Antibody substitutions against an NfeD-like domain

The target is an NfeD-like C-terminal domain-containing protein from Pseudomonadota; the sequence may be just one domain of it. The site consists mostly of beta strands, with adjoining loops, and the binder is an antibody Fv.

Target: MPLWRRLARANAGPSQDNPFLNRRSAALVGREFTLEKPIIDGNGTVRIDDTVWRVAGPDTPAGSRVRIVQADGAHLTVTAA

Starting design: VH: QVQLVQSGAEVKKPGSSVKVSCKASGGTSSGYSVSWVRQAPGQGLEWMGSIIPIFGTTNYAQKFQGRVTITADESTSTAYMELSSLRSEDTAVYYCARGPGPTFAHWGQGTLVTVSS VL: DIQMTQSPSSVSASVGDRVTITCRASQGIYNALNWYQQKPGKAPKLLIYAASRLQSGVPSRFSGSGSGTDFTLTISSLQPEDFATYYCQQFFGGYTFGQGTKVEIK

Co-folded model of the target and the binder:
């Protein structure tokens, strides 16, 4: 492991997704993603940058493109893109 | 198919509160939002606020912030909207609406609330 | 708050006419827009969601288009049952409605 990677890891504090989860989710509004798993009974998940987010939306098959249209903390609302 | 049944009409005095219920039957409700929309006589539709019951999160229109409270009881498939400090201009038909995420695909029958002295 | 402005406020039309209703958002909202139809004394009915997607059971003479700030609902050949008030609704921040467009018989 190169020295600069070791220093970056050593200088990483607590998880950066913890303090700004609400702000980070708001920054996702307007973006599109491909569903890896279907939305069933209005409930699903989407993976963004190795983070799995819970989503609410119309029932939608896996492989579909969805757009994030609202965010409320860790919870996202999506619709068909 | 989901059906939404609301509580009956109410007559209220200014300064009081009203709580309208909305019970869902049939279909699935997981992940669906429940929203409250009102319509004063001869006027357009006005969104008041929403709740996503599976997440427990609420969102209120700025106009109603501080006067409206929306709750849900998943065990009875019932949502509630309470509006406080009623005025005559709050006289309206109050609808609940529900749909997956950001759609209002299903609507209740409406509840007339009349505010008069 | 995102404001939605519909145009026109009313339209007088005959059966068979093509009717176009527009809706403008106060900021860009991508495709986060629904259209509803409401008849007197009844709850609204969802027609179009996500700007252009036809709700199940809605006749194909209804169509929606647009993105960003400008949106259009089109009824390609007006039928007697289409005389109603139509509302757009954004869902990019809250769920604000336009003020409505009444479609009346000429």
């Amino acid at each position: 492991m190169p020295l600069w990677r070791r220093l970056a890891r050593a200088n990483a504090g607590p998880s950066q997704d913890n303090p700004f989860l609400n702000r980070r989710s708001a920054a996702l509004v307007g973006r599109e993603f491909t569903l890896e798993k279907p939305i069933i009974d209005g409930n699903g998940t989407v993976r963004i940058d190795d983070t799995v987010w819970r989503v609410a939306g119309p029932d939608t098959p896996a492989g579909s493109r969805v757009r994030i249209v609202q965010a409320d903390g860790a919870h996202l609302t999506v619709t068909a893109a | 198919q989901v059906q939404l049944v609301q509580s009956g009409a109410e007559v209220k005095k200014p300064g009081s509160s009203v709580k309208v219920s909305c019970k869902a039957s049939g279909g699935t409700s997981s992940g669906y939002s429940v929203s409250w929309v009102r319509q004063a006589p001869g006027q357009g539709l006005e969104w008041m606020g929403s709740i996503i019951p599976i997440f427990g999160t609420t969102n209120y229109a700025q106009k109603f912030q501080g006067r409206v409270t929306i709750t849900a009881d998943e065990s009875t498939s019932t949502a509630y909207m309470e509006l406080s400090s009623l005025r005559s201009e709050d006289t309206a038909v109050y609808y609940c609406a529900r749909g997956p995420g950001p759609t209002f695909a299903h609507w209740g029958q409406g509840t007339l609330v009349t505010v008069s002295s | 708050d995102i404001q939605m402005t519909q145009s026109p406020s009313s339209v007088s039309a005959s059966v068979g006419d093509r009717v176009t209703i527009t809706c403008r958002a106060s900021q860009g909202i991508y495709n986060a827009l629904n259209w509803y139809q409401q008849k007197p004394g009844k709850a609204p009915k969802l027609l179009i969601y996500a700007a252009s997607r036809l709700q199940s059971g809605v006749p194909s003479r209804f169509s929606g288009s647009g993105s960003g700030t400008d949106f259009t609902l089109t009824i390609s050949s007006l039928q007697p049952e289409d005389f109603a008030t139509y509302y757009c609704q954004q869902f990019f921040g809250g769920y604000t409605f336009g003020q409505g467009t009444k479609v009346e018989i000429k």

Structures and outcomes alike are computed, so every verdict reflects a model of the interface and none an experiment. Residues are numbered sequentially along each chain, and the binder's are marked heavy or light. Each mutant is made from, and compared with, the baseline: the best design so far.

1. Does heavy Y32D with heavy P100Y improve binding, or is it a liability? Prediction: it is a major liability. In the baseline, heavy Tyr32 in CDR-H1 rests against target Asp41 and Gly42, and heavy Pro100 in CDR-H3 against target Pro58. The mutant cannot be placed reliably on the target. Like charges near Asp41 or a bulky ring near Pro58 could be responsible.

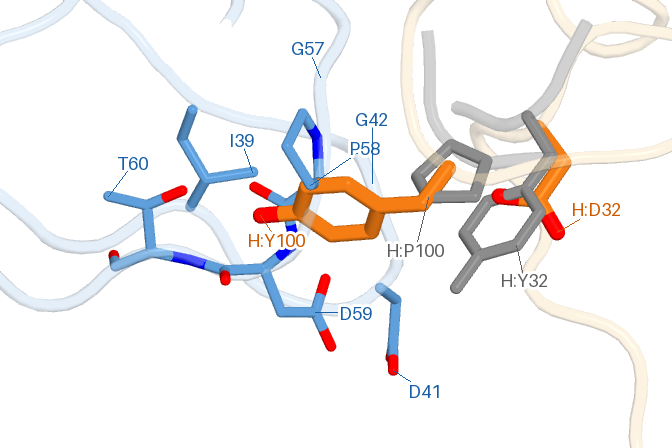
Heavy Y32D and P100Y on the earlier pose near target Asp41, Gly42 and Pro58, with old side chains gray, new ones orange and target residues blue. Only one of the repeated predictions is pictured each time, with dashes for its possible hydrogen bonds; the text goes by what most predictions agree on, which may be fewer bonds.

2. Does the mutant with light N31M and A50S bind less well than the baseline? Prediction: yes, far less well. Light Asn31 in CDR-L1 hydrogen-bonds to target Arg67 and the Ala80 backbone, while light Ala50 in CDR-L2 only grazes target Thr79 and Ala80. No dependable complex emerges. Methionine cannot reproduce the amide's bonds, a plausible cause, though the serine may contribute.

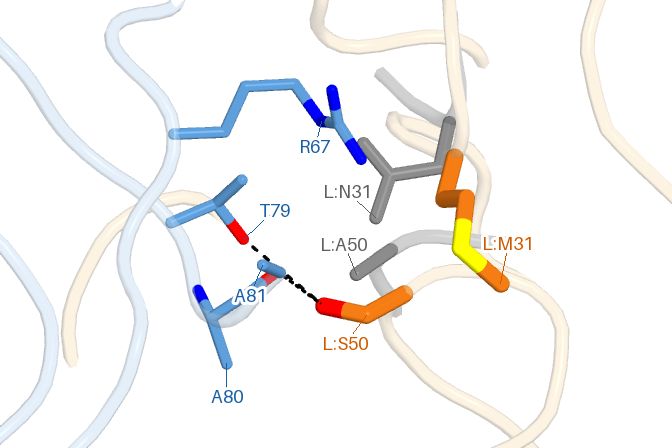
Light N31M and A50S near target Arg67, Thr79 and Ala80.

3. Would light A50I with F91V likely compromise the binder's hold? Prediction: yes, severely. Light Phe91 in CDR-L3 lies against target Val69 and Thr79, and its backbone bonds to target Gln70. The mutant's placement is uncertain. Isoleucine may crowd the target where light Ala50 just brushes it, but this pair cannot separate the two effects.

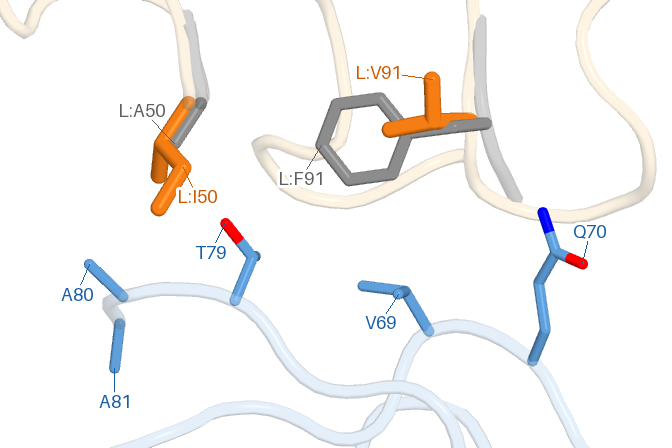
Light A50I and F91V on the earlier pose near target Val69, Gln70, Thr79 and Ala80.

4. Might the mutant with light Y30F and F92L be expected to bind more poorly? Prediction: no, it should bind better. Light Phe30 in CDR-L1 keeps the tyrosine's contacts with target Gly30 and Arg67, so the hydroxyl looks dispensable. Light Leu92 in CDR-L3 still meets target Val29 and now reaches Val69 too. Branched leucine may fit these valines better than a flat ring, although neither substitution is tested alone. Both enter the baseline.

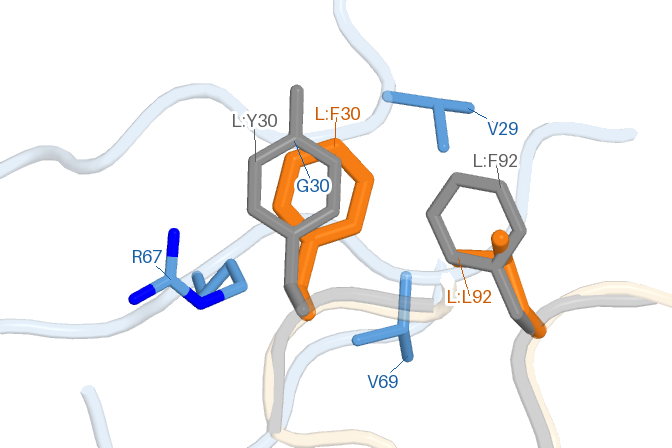
Light Y30F and F92L, with the old binder laid onto the new pose, near target Val29, Gly30, Arg67 and Val69.

5. Does light F30G with L92F help binding, or hurt it? Prediction: it hurts badly, leaving no reliable binding arrangement. Glycine removes the ring that covers target Gly30 and Arg67, and phenylalanine replaces the leucine against target Val29 and Val69. Since the starting design accommodates light Phe92, the missing ring at light position 30 is the likelier cause.

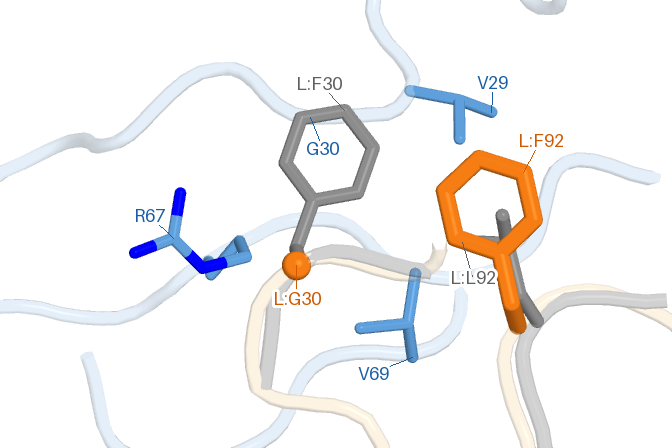
Light F30G and L92F on the earlier pose near target Val29, Gly30, Arg67 and Val69.

6. Does the mutant with heavy T58R and light L92P bind less well than the baseline? Prediction: yes, much less well, with no settled position on the target. Heavy Thr58 in CDR-H2 has no consistent target contact to lose, whereas light Leu92 covers target Val29 and Val69. Proline may shorten that reach and distort CDR-L3, though the added arginine could also matter.

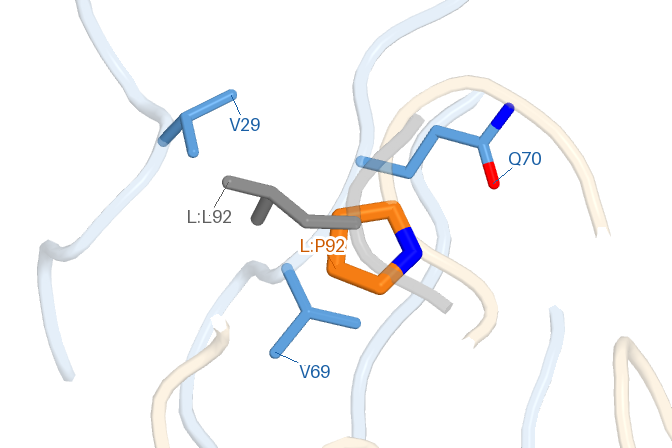
Light L92P near target Val29, Val69 and Gln70.

7. Would light F91L likely weaken the hold? Prediction: yes, it probably would. Light Leu91 only skims target Val69 and Gln70, giving up phenylalanine's packing and backbone bond. Heavy Thr57 loses its bond to target Asp72, and light Ala32 leaves target Val69. New contacts, including a bond from heavy Ser30 to target Asn43, apparently do not compensate. Leucine's shape may hold the loop away from Gln70.

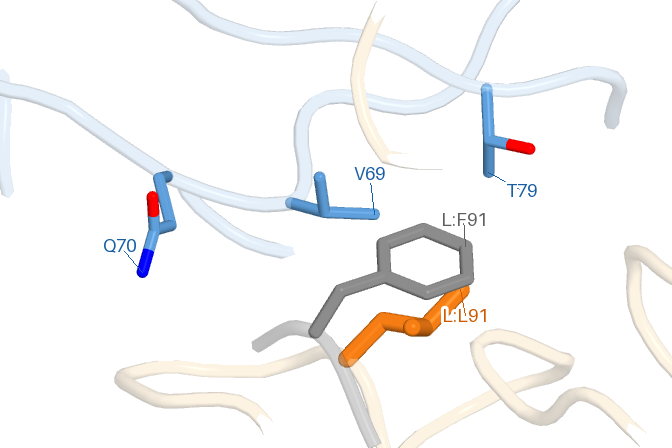
Light F91L near target Val69, Gln70 and Thr79.

8. Might the heavy I52F mutant be expected to bind more poorly? Prediction: no, binding should be similar. Heavy Ile52 in CDR-H2 makes glancing contact with target Thr77, while phenylalanine settles against target Ala56. The position seems to have room for a larger hydrophobic group without rewarding it. The baseline keeps isoleucine.

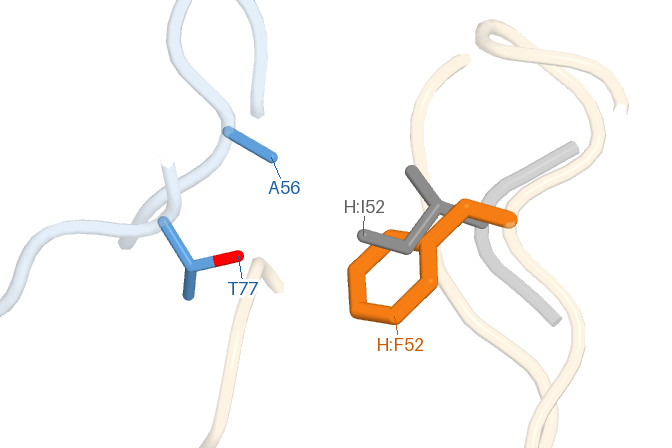
Heavy I52F near target Ala56 and Thr77.

9. Does light R53I with F91N improve binding, or is it a liability? Prediction: it is a serious liability, and the complex is unresolved. Isoleucine cannot make the side-chain bond from light Arg53 in CDR-L2 to the target's Ala81 backbone. Asparagine at light position 91 puts a polar amide where phenylalanine meets hydrophobic target Val69. Either could be costly.

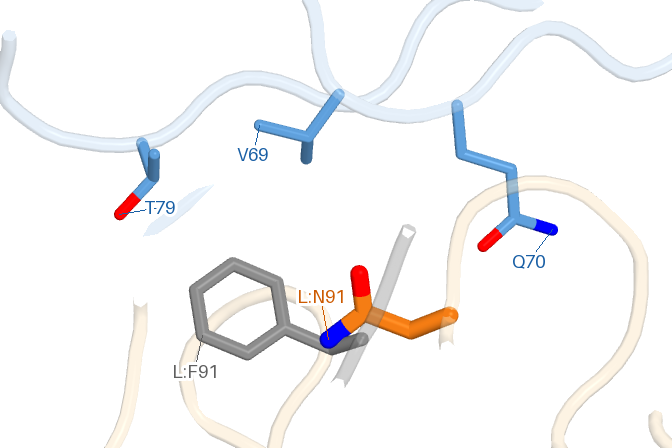
Light F91N near target Val69, Gln70 and Thr79.

10. Does the heavy P102W mutant bind less well than the baseline? Prediction: yes, far less well. Heavy Pro102 in CDR-H3 sits against target Thr77; with tryptophan, no trustworthy fit is found. The large indole may not fit against this strand, and the loop also loses proline's rigidity.

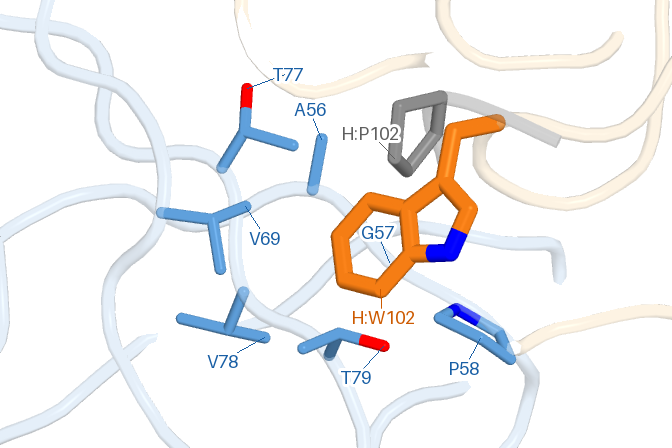
Heavy P102W near target Val69, Thr77, Val78 and Thr79.

11. Would heavy P102M likely compromise the hold? Prediction: yes, greatly. Methionine is slimmer and more flexible than tryptophan, yet replacing the proline against target Thr77 again leaves the placement uncertain. Together, these mutants suggest that hydrophobicity is not enough here: proline's compactness or its backbone constraint matters.

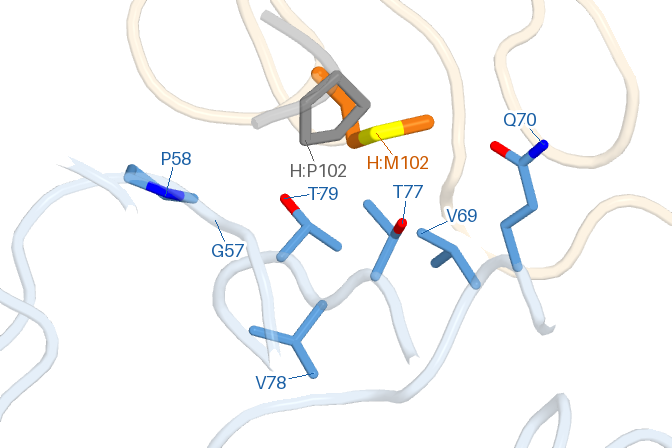
Heavy P102M near target Val69, Thr77, Val78 and Thr79.

12. Might the light F91V mutant be expected to bind more poorly? Prediction: no, it should bind better. Light Val91 gives up the ring's packing on target Val69 and Thr79 but, unlike leucine, preserves the backbone bond to Gln70. Heavy Pro102 now reaches target Val69 and Val78, perhaps using the freed space. Heavy Ile52 replaces heavy Thr57 against target Asp72, and light Arg53 loses its bond to target Ala81. Valine joins the baseline. This points to light A50I as the problem in mutant 3, although that baseline differed.

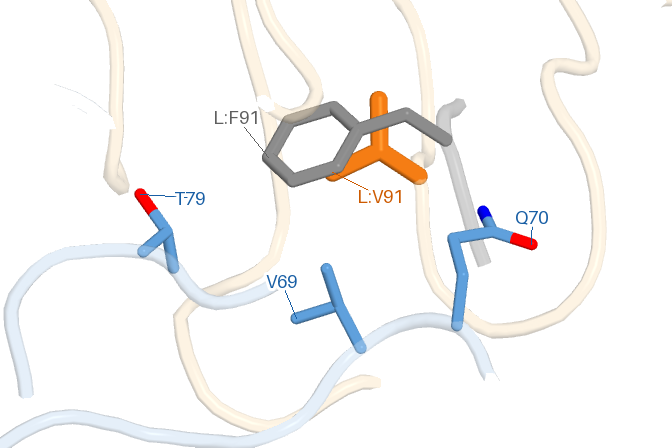
Light F91V near target Val69, Gln70 and Thr79.

13. Does light N31E strengthen binding, or undermine it? Prediction: it undermines it severely, and no reliable complex forms in the model. Glutamate might seem a natural partner for target Arg67, but it is longer than asparagine and cannot donate a side-chain hydrogen bond. Light Asn31 engages both Arg67 and the Ala80 backbone, so its length and amide chemistry probably count for more than charge.

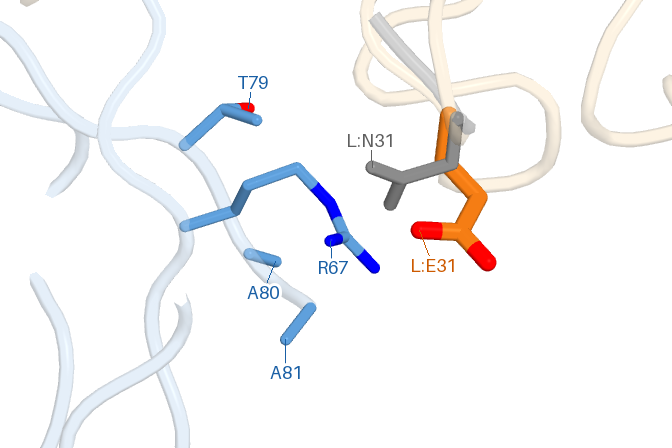
Light N31E on the earlier pose near target Arg67 and Ala80.

14. Does the mutant with heavy Y32D and light R53Y bind less well than the baseline? Prediction: no, it binds better. Light Tyr53 keeps arginine's contact with target Ala80 and restores a bond to the Ala81 backbone, a job suited to a hydroxyl-bearing ring. Heavy position 32 has no persistent target contact before or after, but nearby heavy Ser29 now meets target Asp41 and heavy Ser30 bonds to it. Some packing on target Pro58, Asp72 and Val78 is lost. Both substitutions are carried forward, and neither can take sole credit. Aspartate's acceptance here casts suspicion on heavy P100Y in mutant 1, though heavy Tyr32 then still touched the target.

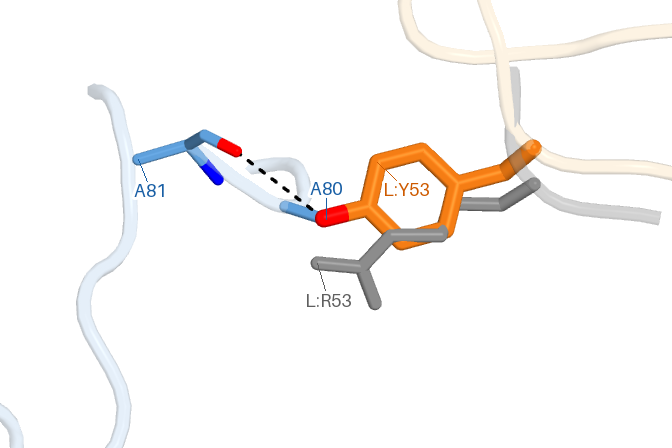
Light R53Y near target Ala80 and Ala81.

15. Would heavy S29P with light A50L likely loosen the hold? Prediction: yes, drastically. The binder adopts a different orientation. Heavy Pro29 just brushes target Asn43, where serine lay against Asp41, and light Leu50 meets target Thr77, where alanine grazed Thr79 and Ala80. Proline may disturb CDR-H1, or leucine's bulk may push the binder aside.

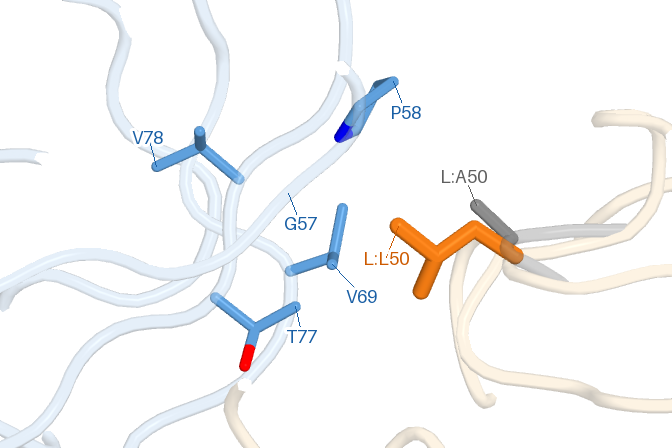
Light A50L, with the old binder laid onto the new pose, near target Pro58, Val69 and Thr77.

16. Might the mutant with light F30M and Y53R be expected to bind more poorly? Prediction: yes, much more poorly, with no dependable placement. Methionine replaces the flat ring over target Gly30 and Arg67, and arginine displaces the tyrosine at target Ala80 and Ala81. Earlier baselines accommodate light Arg53, so losing the ring at light position 30 is the stronger suspect.

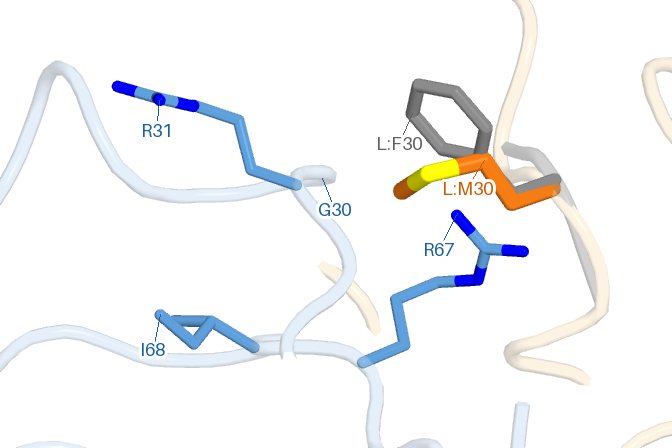
Light F30M on the earlier pose near target Gly30 and Arg67.

The best design is mutant 14, carrying heavy Y32D and light Y30F, R53Y, F91V and F92L. It is predicted to bind far better than the start, with a confidently modelled interface.

Final design: VH: QVQLVQSGAEVKKPGSSVKVSCKASGGTSSGDSVSWVRQAPGQGLEWMGSIIPIFGTTNYAQKFQGRVTITADESTSTAYMELSSLRSEDTAVYYCARGPGPTFAHWGQGTLVTVSS VL: DIQMTQSPSSVSASVGDRVTITCRASQGIFNALNWYQQKPGKAPKLLIYAASYLQSGVPSRFSGSGSGTDFTLTISSLQPEDFATYYCQQVLGGYTFGQGTKVEIK

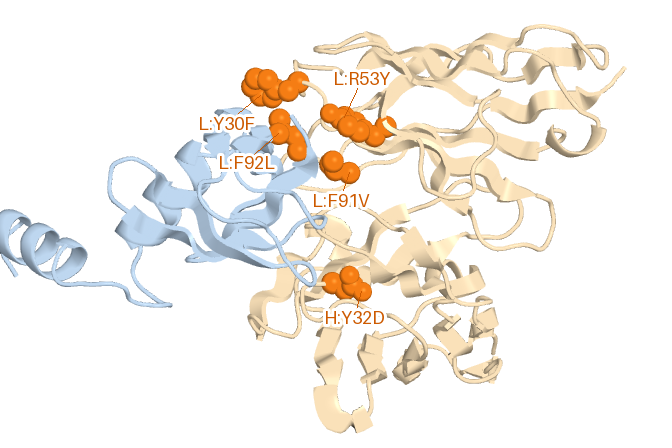
The final complex, with the target pale blue, the binder pale orange and side chains that differ from the start as orange spheres.

On the light chain, the predictions favor an aromatic ring at position 30 over target Gly30 and Arg67, and asparagine at 31 bridging Arg67 and Ala80. They favor compact valine at 91, with CDR-L3 backbone bonds to target Val69 and Gln70 intact. Leucine at 92 against target Val29 and Val69, and tyrosine at 53 against Ala80 and Ala81, also fit, though each arrives with another substitution.

On the heavy chain, they favor proline at 102 against target Val69, Thr77 and Thr79. The final model also relies on heavy Pro100 against target Pro58, Ser30 and Gly31 bonding to target Asp41, and Phe55 covering target Arg54, Val55, Ala56 and His75, though none is tested alone. Heavy position 52 accepts isoleucine or phenylalanine.

The predictions disfavor long or bulky side chains at heavy 102, glutamate at light 31 and leucine at light 91. Paired substitutions also caution against removing the ring at light 30, enlarging light Ala50 or heavy Pro100, and introducing proline at light 92 or heavy 29.